Scientist: What is the target, and where is its site?

Colleague: It is a DUF6884 domain-containing protein from Marinococcus. The site is a largely helical surface with adjoining loops and strands.

Scientist: The target sequence is MKQLAIIPCGAKKAWDADPGLGPLPVKHVYQSTFHQLCRAYAEAFTDQWTVLSGKHGFMYPQERIDANYDVTFGKKQREEVSTEFCLQQWQTKQMGEYDQYVVLLGRKFNPLIARLLPMERTVFPLRDYRGMGYMQQALKQAVGNNRPLPGHAQEQL

Our starting binder, a nanobody, is QVQLQESGGGLVQAGGSLRLSCAASGTIDDSYNVGWYRQAPGKERELVAGIFATNFRIYADSVKGRFTISRDNAKNTVYLQMNSLKPEDTAVYYCAVRPTNRRLYRGQWDYWGQGTQVTVSS

Modelled complex:
Amino acid sequence: MKQLAIIPCGAKKAWDADPGLGPLPVKHVYQSTFHQLCRAYAEAFTDQWTVLSGKHGFMYPQERIDANYDVTFGKKQREEVSTEFCLQQWQTKQMGEYDQYVVLLGRKFNPLIARLLPMERTVFPLRDYRGMGYMQQALKQAVGNNRPLPGHAQEQL
Amino acid sequence: QVQLQESGGGLVQAGGSLRLSCAASGTIDDSYNVGWYRQAPGKERELVAGIFATNFRIYADSVKGRFTISRDNAKNTVYLQMNSLKPEDTAVYYCAVRPTNRRLYRGQWDYWGQGTQVTVSS
């Protein structure tokens, strides 16, 4: 079973601390604790991950971002990508090749995710945790104990 | 195949410090997650500290601020600096590593050392 994780960006980026950095691969851009925990989870328990960026849409870890940005979904900013842009990325970035999608985003993204992903092949392991603190604790325990979250779907060991 | 050997354990008074080392027989680099686990008598093994997602460090709440995990890829060695030790830190400490990617199952690729005893007296 081939799995793709969709993980959050977060506002804190590498350029915030060092504006002189040039273009960076996505795997070096996002610095928030929630992003880093989701990435650790994705690397432990899935085959690949992307972020879902308000400015860039879906981005794989090796893809490059040229400069810092401050664009958030739902703020009606001119640089915010459309749903159509993200849907086109499915074809251009071959995102349909996965058997399961593991979404580690906050609940506010559920309506957007329902429009973008095949929901019959999508799981939300963080959905039952009430807030950022509980989600981060759950991710820490999953990674530390080397066991996926219960909502990740039961896998044969 | 990676074999791991811990060293640096021993007896220490409460408030003291120890530095554990874990030497690997093969190359361990940024493609490996690394960690320190501990097991006290009658308890299950627990994560103490780990380095995940290349450079993201996770610490157990009970050791945060007192312990520091690090690695030296050139020496194929992982370290645990333990400061302000408490009797509750008494345990066998194990080094573990695993590849950062998942294979065909849940990714249980951990290689474990034999363990080193840490005893903290009051």

Colleague: Numbering runs sequentially along each chain, without an antibody scheme. However plausible, all structures and binding effects here are computed rather than measured. Each trial is compared with the template, meaning the best design so far.

Scientist: With isoleucine in place of Thr100 in the binder's CDR3, is binding tightened or loosened?

Colleague: Tightened, by the look of the prediction. Threonine only grazes target Glu43 and Ala44, whereas isoleucine rests against Glu43, perhaps suiting its side-chain carbons. Binder Arg106 loses contact with target Leu157, but this becomes the template.

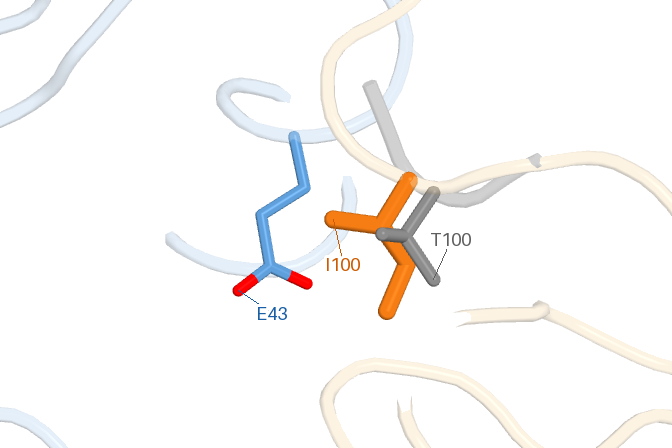
Isoleucine in place of Thr100 beside target Glu43, with the old side chain gray, the new one orange and the target blue. Each close-up shows one of several predicted models, with close polar atoms joined by dashes; the discussion ignores those that don't recur across predictions.

Scientist: Is arginine in place of Pro99, next door, predicted to improve on the template?

Colleague: Yes, an improvement, and it is kept. Neither residue touches the target steadily, while binder Ala53 loses contact with target Ala40 and binder Arg98 loses its hydrogen bond to target Asn146. The contacts don't explain the gain.

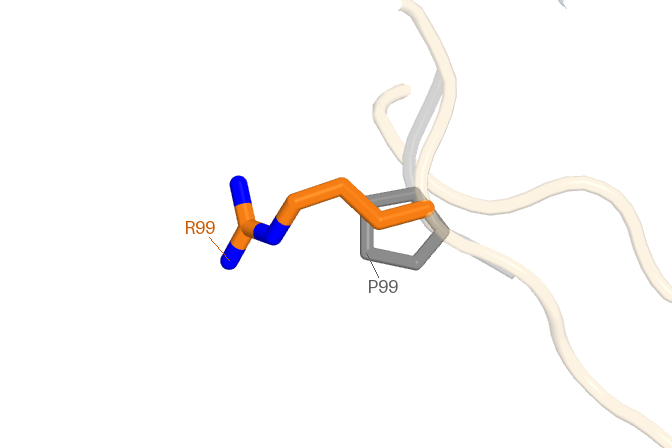
Arginine in place of Pro99, with no target residue near enough to draw.

Scientist: Is binding worse or better with glycine in place of Ala53, in CDR2?

Colleague: Far worse, as predicted, so alanine stays. Its contact with target Arg39 disappears, along with binder Thr54's hydrogen bond to that residue. In this template, the methyl group may help hold the loop in position.

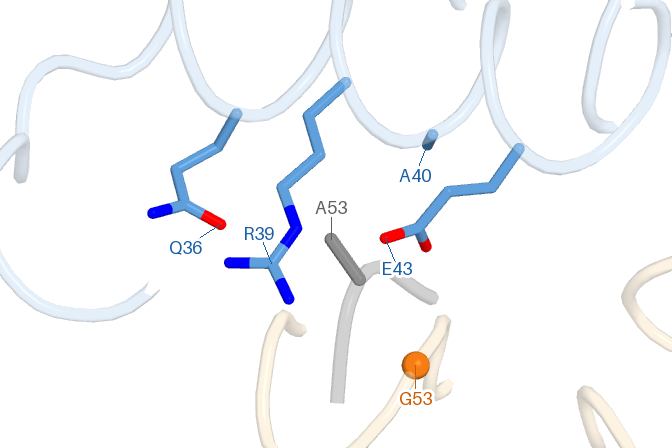
Glycine in place of Ala53, with target Gln36, Arg39, Ala40 and Glu43.

Scientist: Is valine in place of Thr54 an upgrade?

Colleague: No, it's a large predicted downgrade. Threonine hydrogen-bonds to target Arg39, which valine hardly reaches. The lost bond need not be the cause: a branched, nonpolar group may simply sit badly beside that charge.

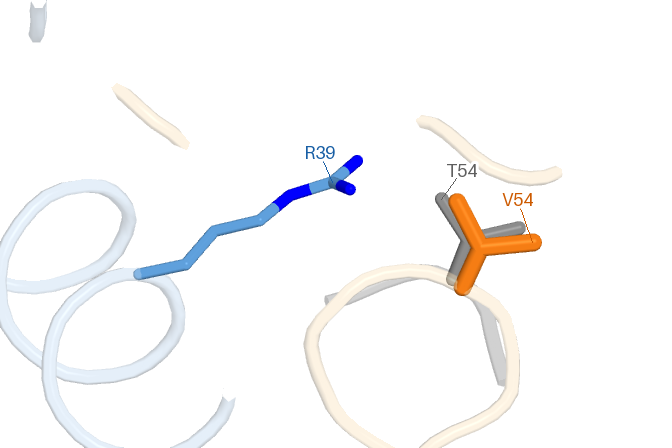
Valine in place of Thr54, with target Arg39.

Scientist: With histidine in place of Asn101, in CDR3, does binding tighten or loosen?

Colleague: It tightens in the model, giving a new template. Histidine keeps asparagine's backbone hydrogen bond with target Glu43, lies against Glu43, Asp47 and Gln48, and hydrogen-bonds to the target backbone at Thr46, Asp47 and Gln48. Its polar ring seems to suit this exposed backbone. The pose also shifts, with binder Arg106 reaching target Met1 and Gln3, and binder Arg98 regaining its bond to target Asn146.

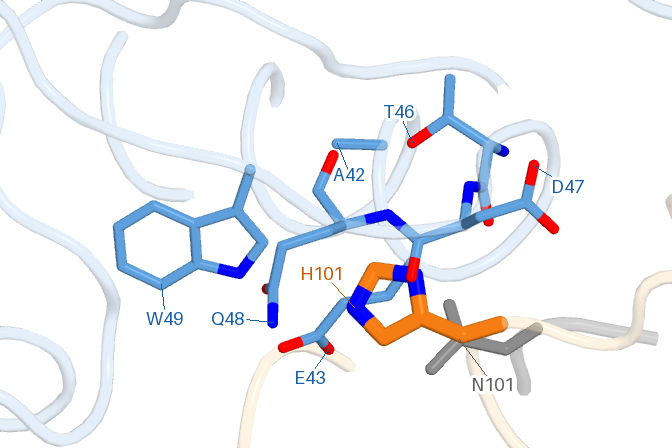
Histidine in place of Asn101, with target residues including Glu43, Thr46, Asp47 and Gln48.

Scientist: Is lysine in place of Arg106 expected to be an improvement?

Colleague: No, a step backward. Arginine forms a salt bridge with target Asp47, bonds to the Met1 backbone and leans on Gln3 and Phe45. Lysine merely brushes target Arg147, although binder Arg103 takes over both polar contacts. Charge alone apparently cannot replace arginine's broad, flat tip.

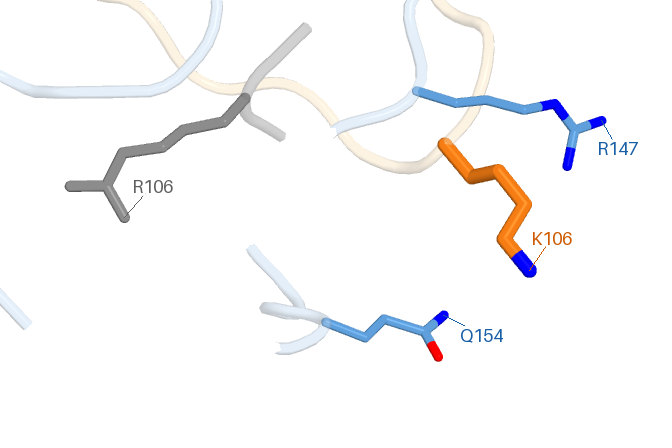
Lysine in place of Arg106, with target Arg147 and Gln154 and the old binder overlaid on the new pose.

Scientist: Is predicted binding worse or better with serine in place of Gly107?

Colleague: Worse. Glycine makes a backbone-to-backbone hydrogen bond with target Ala44, while serine finds no lasting partner. Binder Arg106 also lets go of target Met1, Gln3 and Phe45. This close approach may leave no room for a side chain.

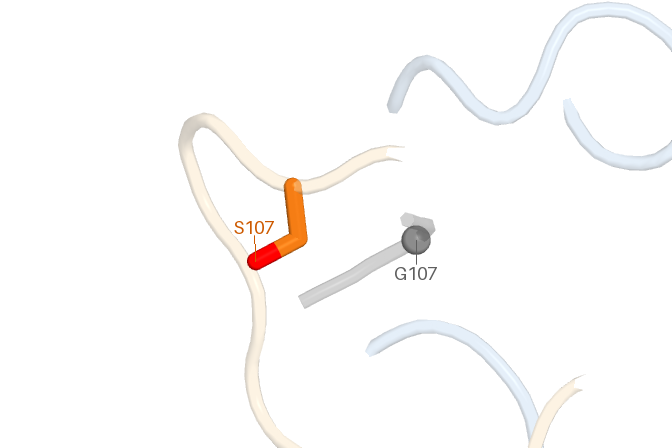
Serine in place of Gly107, with the old binder overlaid on the new pose and no target residue near enough to draw.

Scientist: Is leucine in place of Phe56, in CDR2, an upgrade?

Colleague: No, it's a computed downgrade. Phenylalanine covers target Thr33, Gln36 and Leu37, but leucine reaches only the latter two. Binder Tyr37 and His101 each lose a hydrogen bond too. The ring probably spans this helical patch better.

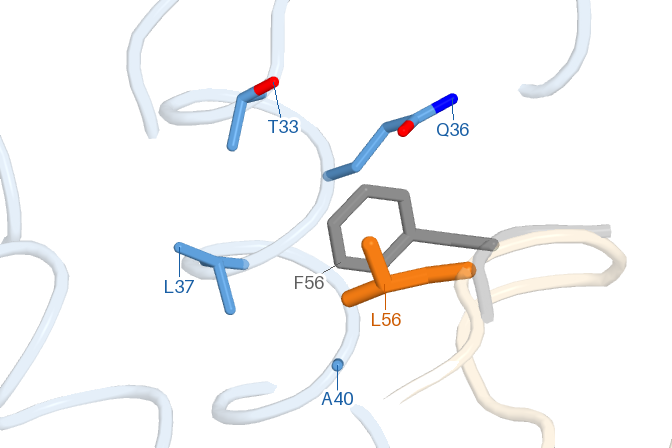
Leucine in place of Phe56, with target Thr33, Gln36, Leu37 and Ala40.

Scientist: With asparagine in place of Ile100, is binding tightened or loosened?

Colleague: Greatly loosened, the prediction suggests. Asparagine still meets target Glu43, but the pose shifts: binder His101 loses its bond to target Gln48, and binder Arg106 leaves target Met1 and Gln3. A nonpolar side chain here may help seat CDR3.

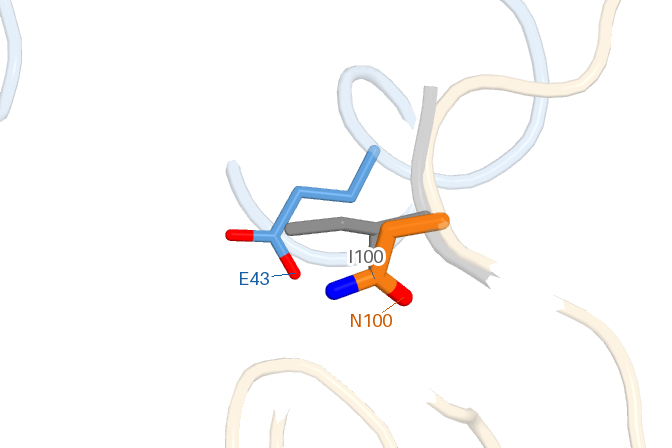
Asparagine in place of Ile100, with target Glu43.

Scientist: Is serine in place of Ala53 predicted to improve on the template?

Colleague: No, a step backward. Serine keeps the contact with target Arg39 and adds hydrogen bonds to the Gln36 and Ala40 backbone, while binder Tyr59 and Asp61 engage target Lys140. Those gains don't explain the result, though removing water from a hydroxyl may cost more than its bonds repay.

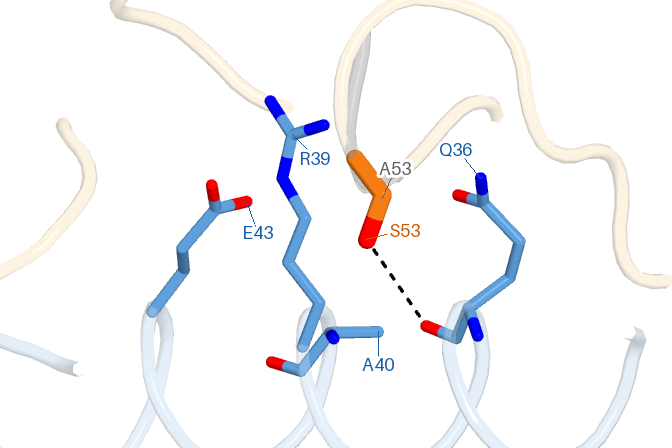
Serine in place of Ala53, with target Gln36, Arg39, Ala40 and Glu43.

Scientist: Is binding worse or better with glutamine in place of Arg103, in CDR3?

Colleague: Neither; predicted binding is about unchanged, and the template stands. Arginine lies against target Lys2, whereas glutamine just skims Asp47. Several nearby hydrogen bonds change, but this side chain seems to contribute little.

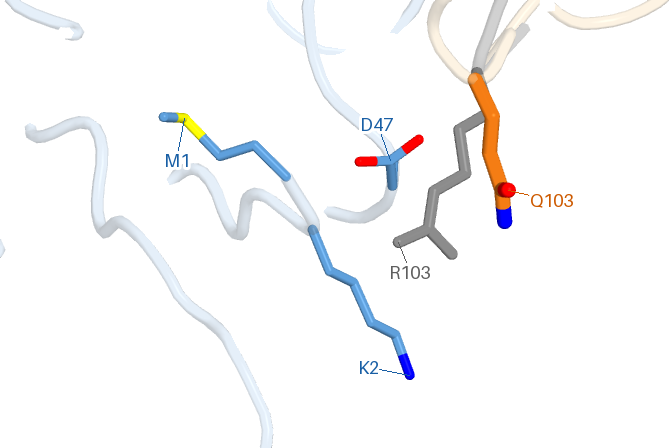
Glutamine in place of Arg103, with target Met1, Lys2 and Asp47.

Scientist: Is glutamine in place of His101 an upgrade?

Colleague: No, it's a modelled downgrade. Glutamine retains the backbone bond with target Glu43 and the packing against Glu43 and Asp47, but lacks histidine's bonds to the Thr46, Asp47 and Gln48 backbone. A rigid ring may present its polar atoms better.

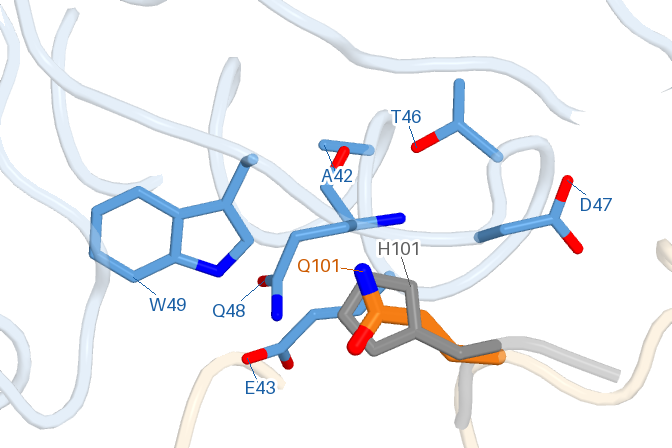
Glutamine in place of His101, with target residues including Glu43, Thr46, Asp47 and Gln48.

Scientist: With asparagine in place of Phe56, does binding tighten or loosen?

Colleague: It is predicted to loosen sharply. The binder cannot be placed reliably, so there are no new contacts to interpret. A small polar group is presumably a poor replacement for the ring over target Thr33, Gln36 and Leu37.

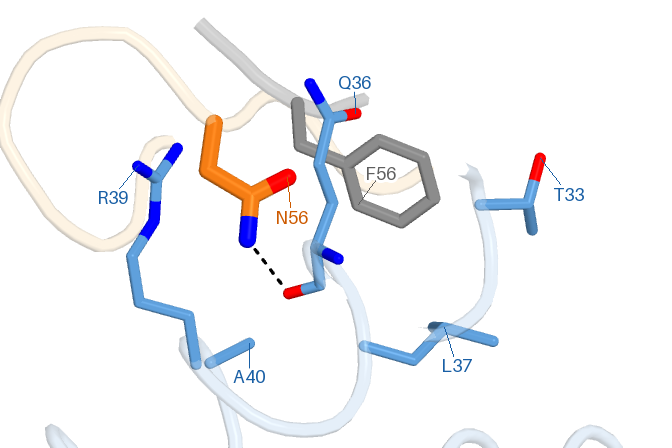
Asparagine in place of Phe56, with target residues including Thr33, Gln36 and Leu37.

Scientist: Is glycine in place of Thr54 expected to be an improvement?

Colleague: No, roughly equal, so threonine stays. The hydrogen bond to target Arg39 gives way to a faint touch, so that bond looks dispensable. Valine's penalty more likely comes from what it adds.

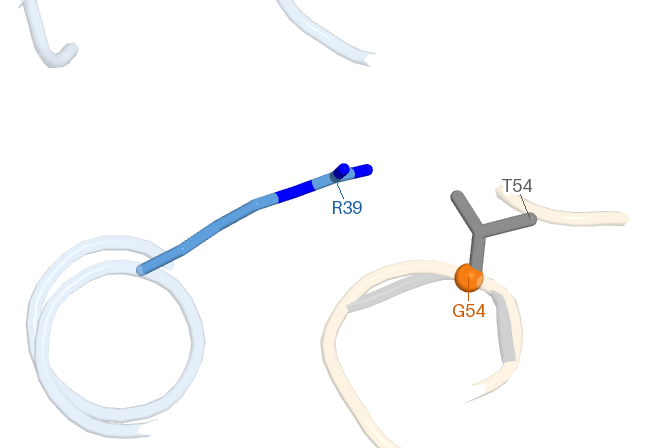
Glycine in place of Thr54, with target Arg39.

Scientist: On the present template, is binding worse or better with glycine in place of Ala53?

Colleague: Neither; it is computed to be about the same, and alanine remains. Packing against target Arg39 dwindles to light contact with Arg39 and Glu43. However, binder Asp30 gains a salt bridge with target Lys27, and binder Thr54 meets target His28, possibly compensating. Only His101 distinguishes this from the earlier trial, so the substitution's cost seems to depend on context.

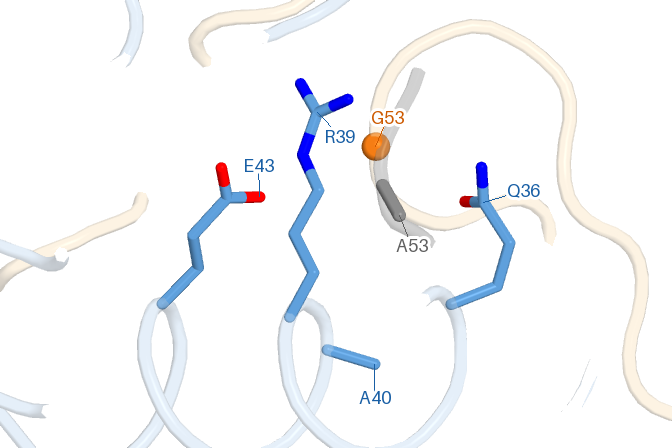
Glycine in place of Ala53, with target Gln36, Arg39, Ala40 and Glu43.

Scientist: Is tryptophan in place of Gly107 an upgrade?

Colleague: No, it's a predicted downgrade. Tryptophan settles against target Asn146 and Arg147, but the backbone bond with Ala44 goes, and binder His101 and Arg106 lose contacts. The added surface apparently doesn't repay that disruption.

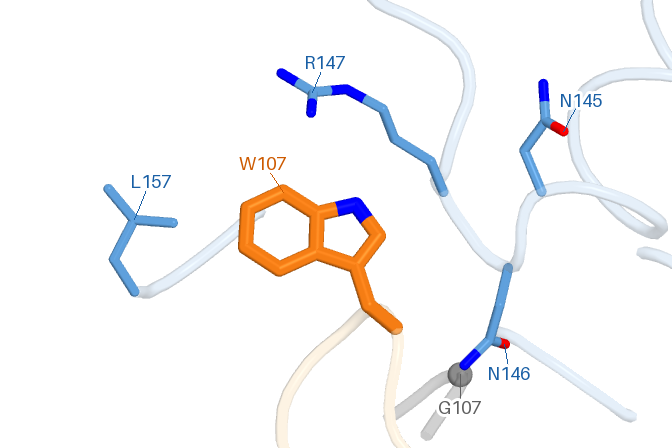
Tryptophan in place of Gly107, with target Asn145, Asn146, Arg147 and Leu157 and the old binder overlaid on the new pose.

Scientist: With leucine in place of Gly107, is binding tightened or loosened?

Colleague: Loosened, going by the model. The pose shifts, and the backbone bonds to target Asn146 instead of Ala44. As with serine and tryptophan, binder Arg106 loses target Met1 and Gln3, suggesting that this loop arrangement depends on glycine.

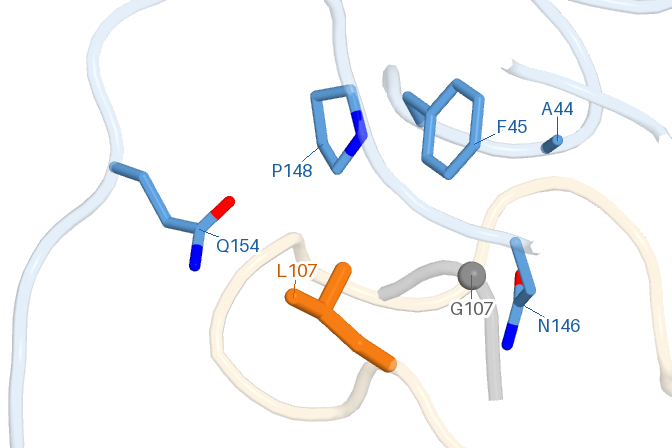
Leucine in place of Gly107, with target residues including Ala44, Phe45 and Asn146.

Scientist: Which design is best overall?

Colleague: The one with arginine in place of Pro99, isoleucine in place of Thr100 and histidine in place of Asn101. It is predicted to bind far better than the start, with a confidently modelled interface.

Its sequence is QVQLQESGGGLVQAGGSLRLSCAASGTIDDSYNVGWYRQAPGKERELVAGIFATNFRIYADSVKGRFTISRDNAKNTVYLQMNSLKPEDTAVYYCAVRRIHRRLYRGQWDYWGQGTQVTVSS

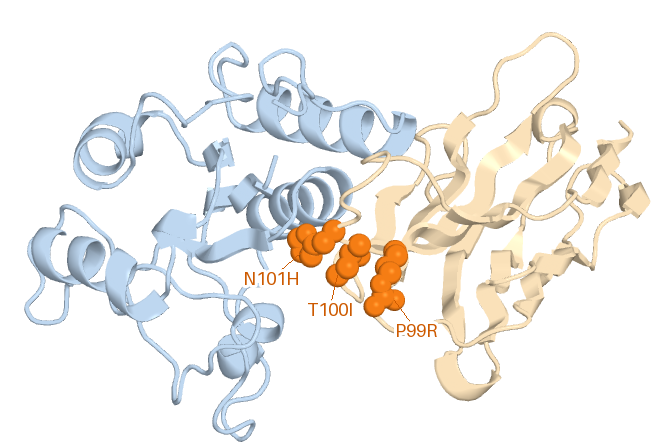
The final complex, with the target pale blue, the binder pale orange and side chains that differ from the start as orange spheres.

Scientist: So what does this target want from a binder?

Colleague: In CDR3, the predictions favor nonpolar Ile100 against target Glu43, the His101 ring along the target backbone from Thr46 to Gln48, Arg106 pairing with target Asp47, and Gly107 close to target Ala44. Arginine is preferred to proline at binder position 99, for unclear reasons. In CDR2, they favor aromatic Phe56 over target Thr33, Gln36 and Leu37, and small Ala53 against target Arg39.

They argue against smaller replacements at binder position 56, serine at 53, valine at 54, asparagine at 100, glutamine at 101, lysine at 106 and every side chain tried at 107. Glycine at 54 and glutamine at 103 appear tolerated, while glycine at 53 is a risk that depends on the rest of the binder.